# Reading a nanobody interface with BlaI

A leucine on a loop of the regulatory protein BlaI, from Roseburia, lay amid the site explored here. On one side of it ran short strands bearing a tyrosine and a glutamine, and nearby a helix ended in lysines. The binder was a nanobody (VHH) of 118 residues.

Target sequence, possibly one domain of the protein: MKNIELSACEEMIMTIIWNNEAELDLAAVMTQTNERYHTAWKPQTVSTFLARAKKKGFLASYQKGRYSYYQPLVSKEEYRKMKLLALLTQFYDNDREAMKKDIMA

Starting nanobody: QVKLEESGGGLVQAGGSLRLSCAASGRISDIVIMGWFRQTPGKERELVAAISLERGWTHYADSVKGRFTISRDNAKSTVYLQMNSLKPEDTAVYYCAAYDAAEDRDYWGPGTQVTVSS

The predicted pose of the binder on its target:
Amino acid sequence: MKNIELSACEEMIMTIIWNNEAELDLAAVMTQTNERYHTAWKPQTVSTFLARAKKKGFLASYQKGRYSYYQPLVSKEEYRKMKLLALLTQFYDNDREAMKKDIMA
Amino acid sequence: QVKLEESGGGLVQAGGSLRLSCAASGRISDIVIMGWFRQTPGKERELVAAISLERGWTHYADSVKGRFTISRDNAKSTVYLQMNSLKPEDTAVYYCAAYDAAEDRDYWGPGTQVTVSS
Repeated sequence: MKNIELSACEEMIMTIIWNNEAELDLAAVMTQTNERYHTAWKPQTVSTFLARAKKKGFLASYQKGRYSYYQPLVSKEEYRKMKLLALLTQFYDNDREAMKKDIMA
Repeated sequence: QVKLEESGGGLVQAGGSLRLSCAASGRISDIVIMGWFRQTPGKERELVAAISLERGWTHYADSVKGRFTISRDNAKSTVYLQMNSLKPEDTAVYYCAAYDAAEDRDYWGPGTQVTVSS
């Protein structure tokens, strides 16, 4: 089974999508990402990260009028759990108490 | 090239159930997402449900949550939409869609009519 993960940049874009209730065009996604993360990304860069997340199956898109409509296929909560389980497996040898100790320290 | 064929539509009374099927054929190895859209005359298509084929992650429109279930049978290259507790407002043409990641392209089925009578 492939270990398909979002890059840090793709996670930034997904965060913008998860935090918005309304449809966003590319320009709005770019503006909010640049504002939140203090970047200077151009439309092509944002478009590339959206396409990568879609090709990895994390995001679906659909054209509606003049807007691209983005639907995350994974909830933010499910994504958090997936990342925590990956850390647990990779770095804690599935020792939940060791991980809990680090979080609570 | 990818071909999608829907089946299972029809006429049903309010409160009833239908199960839609969508079989994908052709060069389908790069299809990563499949889903269902619906459209009534004079309105734009709306997403009903989607599923990621590898991970099984699902998304549902708010209007169908708790009533509809999308599922997959990857061995048969088929996705299903189980529609329970149907309402007259669910009446629409339902379209299967598939996203090919290698081509960055969506494929659509011809659609199947679902009619829910009161």

All structures and outcomes were computed rather than measured, so every statement about binding is a prediction. Numbering is sequential along each chain, not an antibody scheme. In each round, a script made substitutions in the parent sequence, meaning the best design up to that point.

## Round 1: A50M

Ala50, in the binder's CDR2 loop, only grazed target Leu73. With methionine there, the design ranked worse than the parent sequence. It had no reliable pose, so any explanation is tentative, but the long, flexible side chain may have found no snug fit.

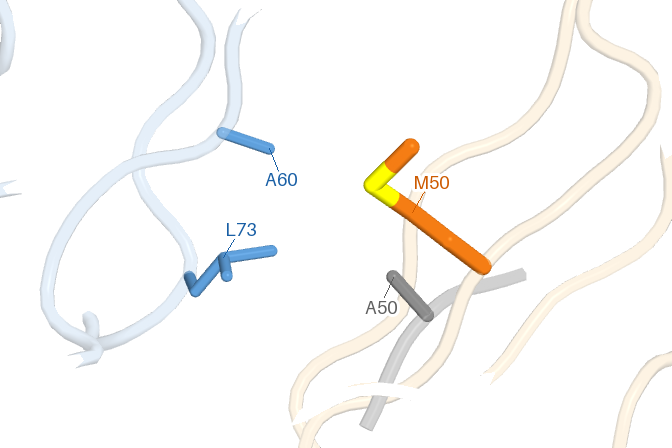
A50M near target Ala60 and Leu73, with the old side chain gray, the new one orange and target residues blue. In every panel, a dashed line is a polar contact in that particular model; the text follows the consensus of the predictions, so the two can differ.

## Round 2: V32S

Binder Val32, in CDR1, lay at the edge of contact with target Lys54 and Lys55. Serine was predicted to destabilize the complex, and the binder's placement became uncertain. Such light contacts hardly explain the loss, though valine may have helped shape its own loop.

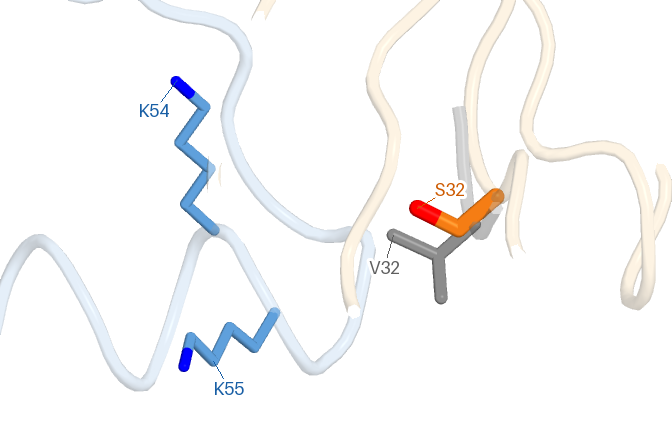
V32S beside target Lys54 and Lys55.

## Round 3: I33D

Next along CDR1, Ile33 rested against target Gly57 and Leu73. The modelled interface deteriorated sharply with aspartate, leaving no dependable pose. Burying a carboxylate against a leucine costs it its water and offers no positive partner in return, a likely reason for the drop.

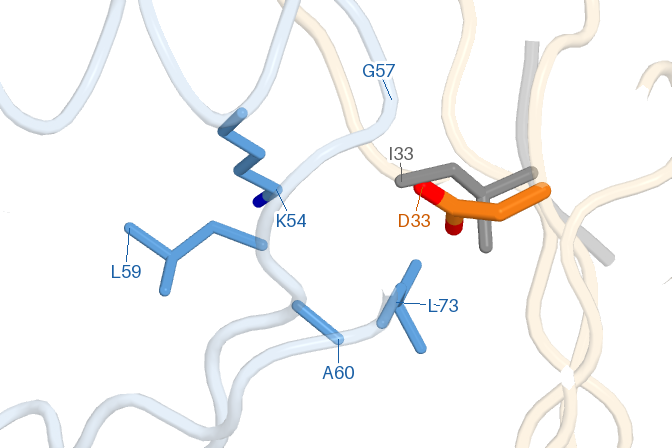
I33D among target Lys54, Gly57, Leu59, Ala60 and Leu73.

## Round 4: S52V

Ser52 of CDR2 brushed target Gly57 and Leu73. Valine was predicted to diminish binding. No convincing pose emerged, but the substitution removed a hydroxyl and added a branch near the target's backbone, either of which could have been unfavorable.

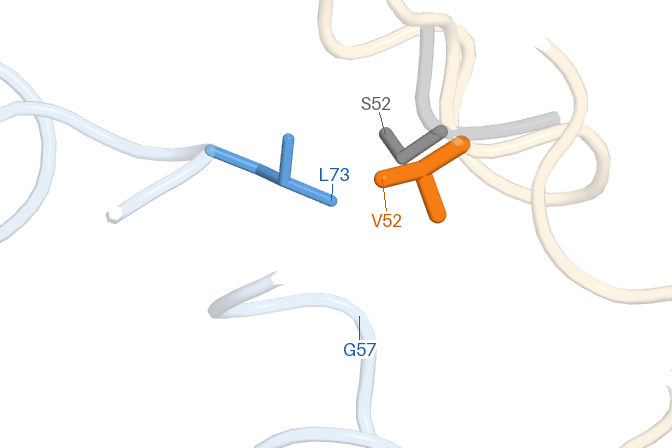
S52V next to target Gly57 and Leu73.

## Round 5: S52G

The same serine, in light contact with target Gly57 and Leu73, became glycine. This variant ranked far worse and could not be placed with confidence. Glycine lacks a polar side chain and loosens the backbone, so CDR2 may have lost some of its shape.

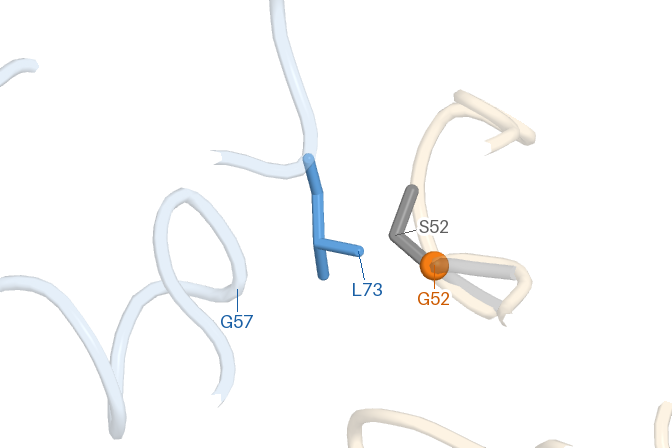
S52G by target Gly57 and Leu73, with the variant laid onto the earlier design's pose.

## Round 6: R55Y/D106E

Arg55 in CDR2 formed a hydrogen bond to the backbone of target Ile4, while Asp106 in CDR3 just reached target Lys54. The modelled interaction got weaker, and the pose was unresolved. Losing arginine's charge and reach seemed a plausible cause, but the two substitutions were never tested apart.

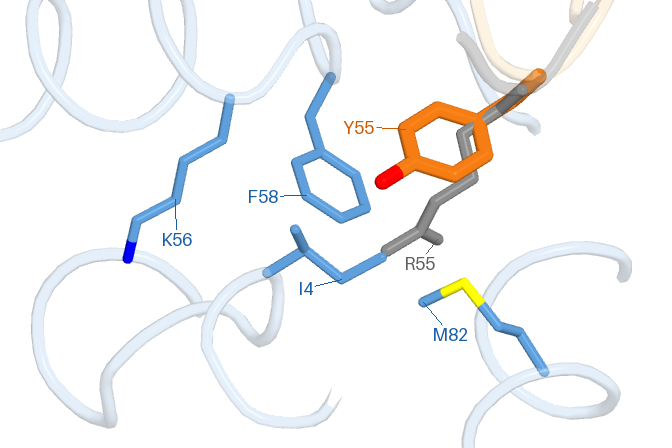
R55Y with target Ile4, Lys56, Phe58 and Met82.

## Round 7: V32I/Y99F

Binder Tyr99, in CDR3, lay against target Lys54 and Lys55, which Val32 touched only lightly. The pair of substitutions ranked worse and gave no trustworthy pose. Both made the surface facing the lysines less polar, which may have suited their charged tips poorly, though neither could be blamed individually.

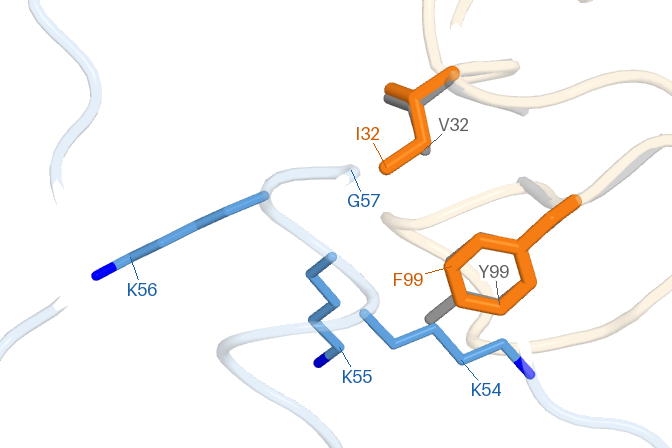
V32I and Y99F by target Lys54, Lys55, Lys56 and Gly57, with the variant laid onto the earlier design's pose.

## Round 8: A50F/W57G

Both substitutions fell in CDR2, where Ala50 skimmed target Leu73 and Trp57 spread across target Phe58, Leu73, Val74 and Met82. The modelled interface improved, and this design became the parent sequence.

Phe50 now lay against target Ala60, Ser61, Tyr62 and Gln71, whereas the binder's Gly57 kept only a faint contact with Leu73. Binder Ser52 settled onto Leu73, and Arg55 met target Gly57 and formed a hydrogen bond to the backbone of Lys56. Binder Ile33 lost its packing on target Gly57. Aromatic bulk had moved toward the strands, whose surface may suit a flat ring, but this round alone could not divide the credit.

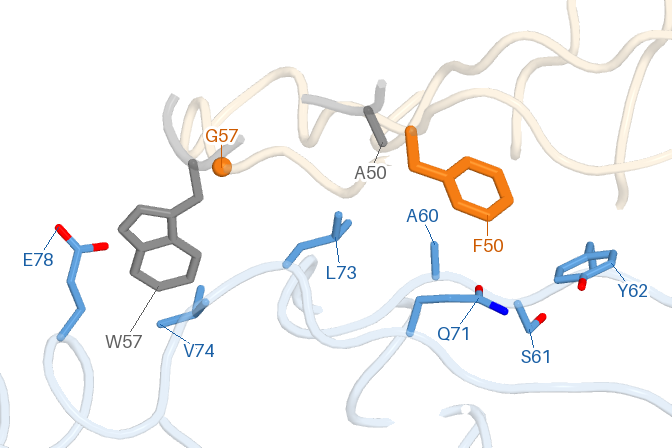
A50F and W57G with target Ala60, Ser61, Tyr62, Gln71, Leu73, Val74 and Glu78.

## Round 9: G57Y

The binder's new Gly57, scarcely in contact with target Leu73, was changed to tyrosine. Predicted binding diminished greatly, and no credible pose remained. Tryptophan had fitted here alongside Ala50, so a ring was not inherently excluded. The interface around Phe50 may simply have left no room for one.

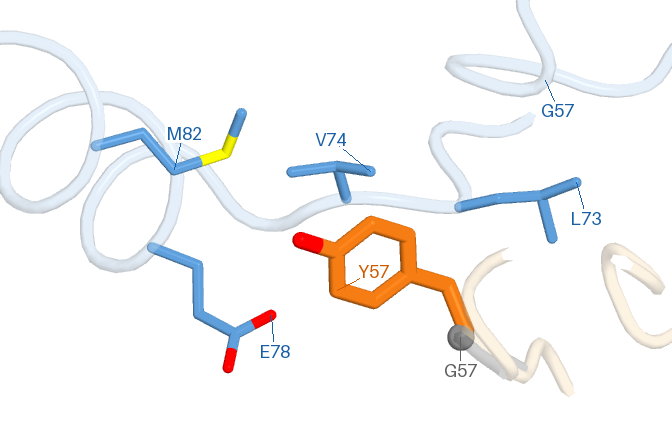
G57Y near target Gly57, Leu73, Val74, Glu78 and Met82, with the variant laid onto the earlier design's pose.

## Round 10: I33T

In the current parent sequence, binder Ile33 leaned on target Ala60 and Leu73. Threonine was predicted to stabilize the complex and was carried forward.

Thr33 held on to Leu73 but no longer packed against Ala60, so added contact did not explain the gain. Threonine keeps isoleucine's branching in a smaller side chain and, unlike aspartate, carries no charge. It may have eased crowding near Phe50.

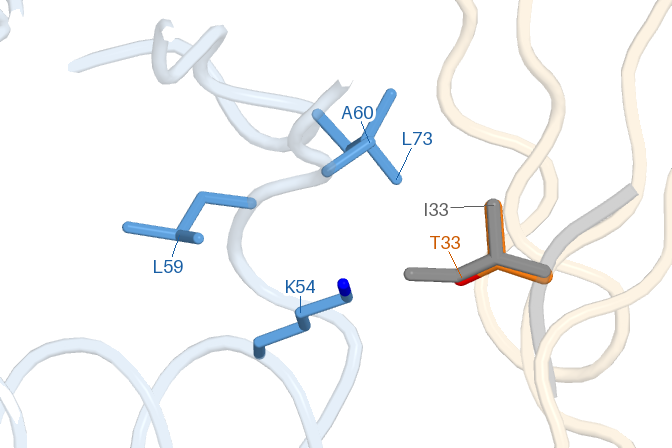
I33T among target Lys54, Leu59, Ala60 and Leu73.

## Round 11: F50A

Binder Phe50, covering target Ala60, Ser61 and Tyr62, was returned to alanine. The design ranked worse. Ala50 made only glancing contact with Ala60 and Leu73, probably leaving a gap over the strands. This single substitution showed that the ring contributed in the current parent sequence, though it did not establish what W57G had added.

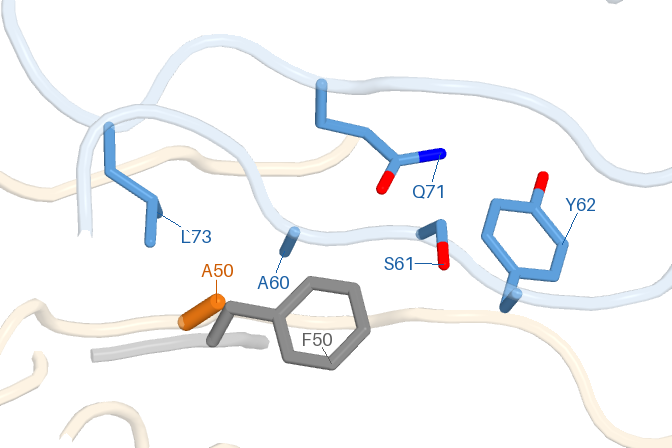
F50A facing target Ala60, Ser61, Tyr62, Gln71 and Leu73.

## Round 12: T58I

Thr58 in CDR2 sat at the fringe of target Pro72 and Leu73. With isoleucine, the modelled interaction got weaker. Ile58 only grazed Leu73, so the extra hydrophobic surface apparently found little to cover. Binder His59 gained a hydrogen bond to target Gln71, a reminder that one new bond need not improve a whole design.

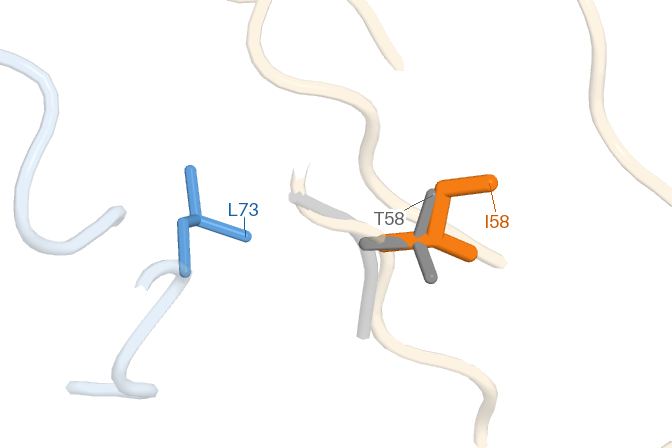
T58I beside target Leu73.

## Round 13: G57Y

Tyrosine again replaced binder Gly57, still marginally touching target Leu73, this time with Thr33 present. The modelled interface deteriorated severely, once more without a settled pose. The smaller residue at position 33 had evidently done nothing to accommodate the ring.

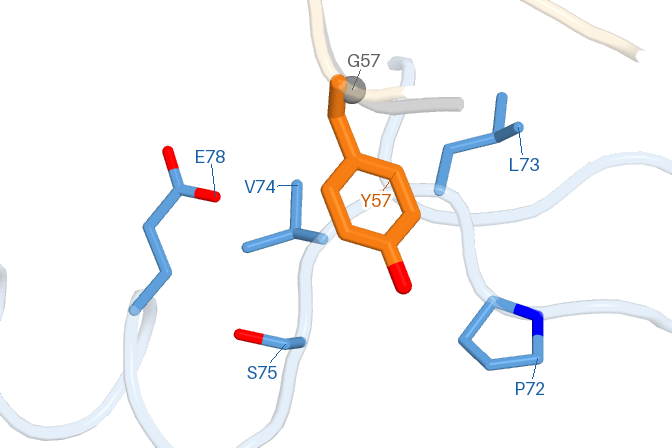
G57Y near target Pro72, Leu73, Val74, Ser75 and Glu78.

## Round 14: A101P

Ala101 in CDR3 nestled against target Lys55. Proline was predicted to destabilize the complex strongly, and the binding geometry was left in doubt. Because proline restricts the backbone and removes an amide hydrogen, it may have distorted the loop that also presented Tyr99 and Asp104 to this lysine.

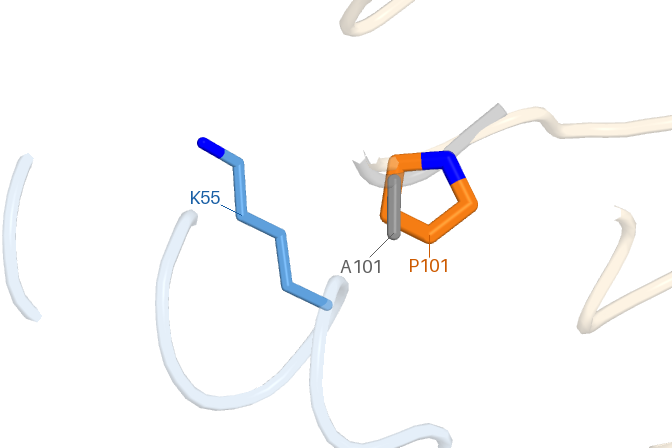
A101P next to target Lys55.

## Round 15: S52L

Binder Ser52, which by now packed against target Leu73, became leucine. The variant ranked far worse and had no reliable placement. Pairing two leucines might seem natural, but valine had also fared poorly here, suggesting that this spot near the target's backbone did not suit a purely hydrophobic side chain.

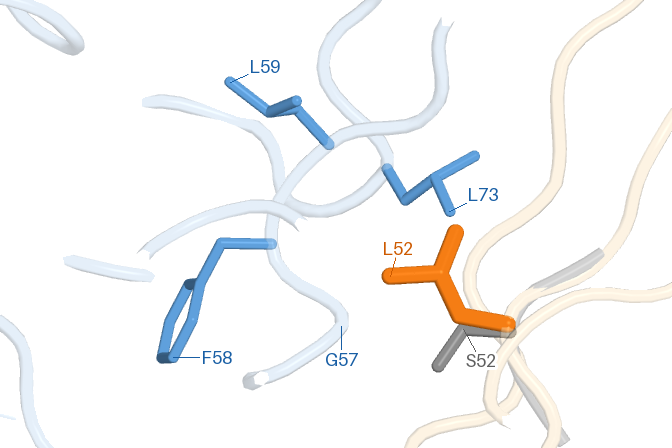
S52L by target Gly57, Phe58, Leu59 and Leu73, with the variant laid onto the earlier design's pose.

## Round 16: S52N

Ser52, resting on target Leu73, was next changed to asparagine. The substitution was predicted to boost binding and entered the parent sequence.

Asn52 preserved the Leu73 contact and added a hydrogen bond to the backbone of target Gly57. Binder Arg55 gave up its packing on target Phe58 and formed a salt bridge with Glu78. Asparagine is close to leucine in size, so polarity probably made the difference. Its amide could pair with the backbone, as the side chains of valine and leucine could not, and it reached farther than serine.

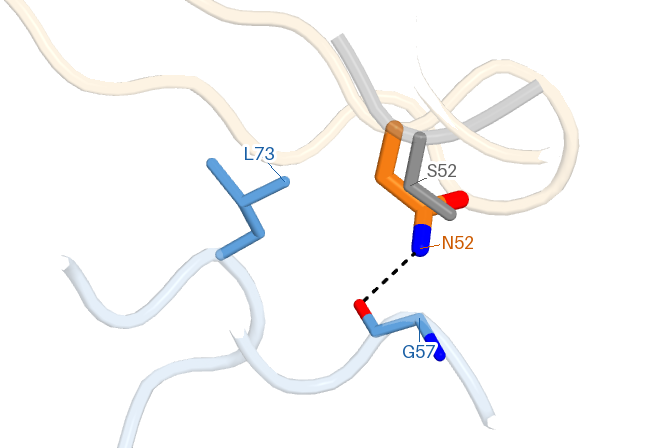
S52N next to target Gly57 and Leu73.

## What the target wants from a binder

The best design overall carried I33T/A50F/S52N/W57G. It ranked far better than the start, and its interface was predicted with confidence.

Final nanobody: QVKLEESGGGLVQAGGSLRLSCAASGRISDIVTMGWFRQTPGKERELVAFINLERGGTHYADSVKGRFTISRDNAKSTVYLQMNSLKPEDTAVYYCAAYDAAEDRDYWGPGTQVTVSS

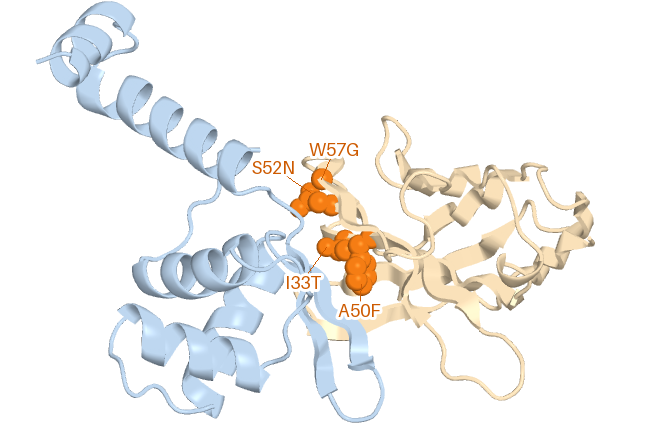
The whole final complex, with the target pale blue, the binder pale orange and the side chains that differ from the start as orange spheres.

The predictions favor surrounding target Leu73 with well-fitted, uncharged side chains. Binder position 50 suits an aromatic ring that extends over target Ala60, Ser61 and Tyr62, together with glycine at position 57. Position 33 prefers the compact threonine, and position 52 a polar amide able to reach the backbone of target Gly57.

Around that center, binder Arg55 paired with target Glu78 and lay on Met82, while Tyr99, Ala101 and Asp104 covered the patch formed by target Lys54 and Lys55. Binder Phe37 met target Tyr62, His59 met Gln71, Leu47 met both, and Glu44 formed a hydrogen bond to the backbone of target Gly65. Apart from Ala101, none of these was varied alone, so the case for keeping them rests mainly on their modelled contacts.

The predictions disfavor aspartate at binder position 33, glycine or hydrophobic side chains at 52, tyrosine at 57 alongside Phe50, and proline at 101. They also favor leaving Val32 and Thr58 as they were, since even residues with little direct contact can matter.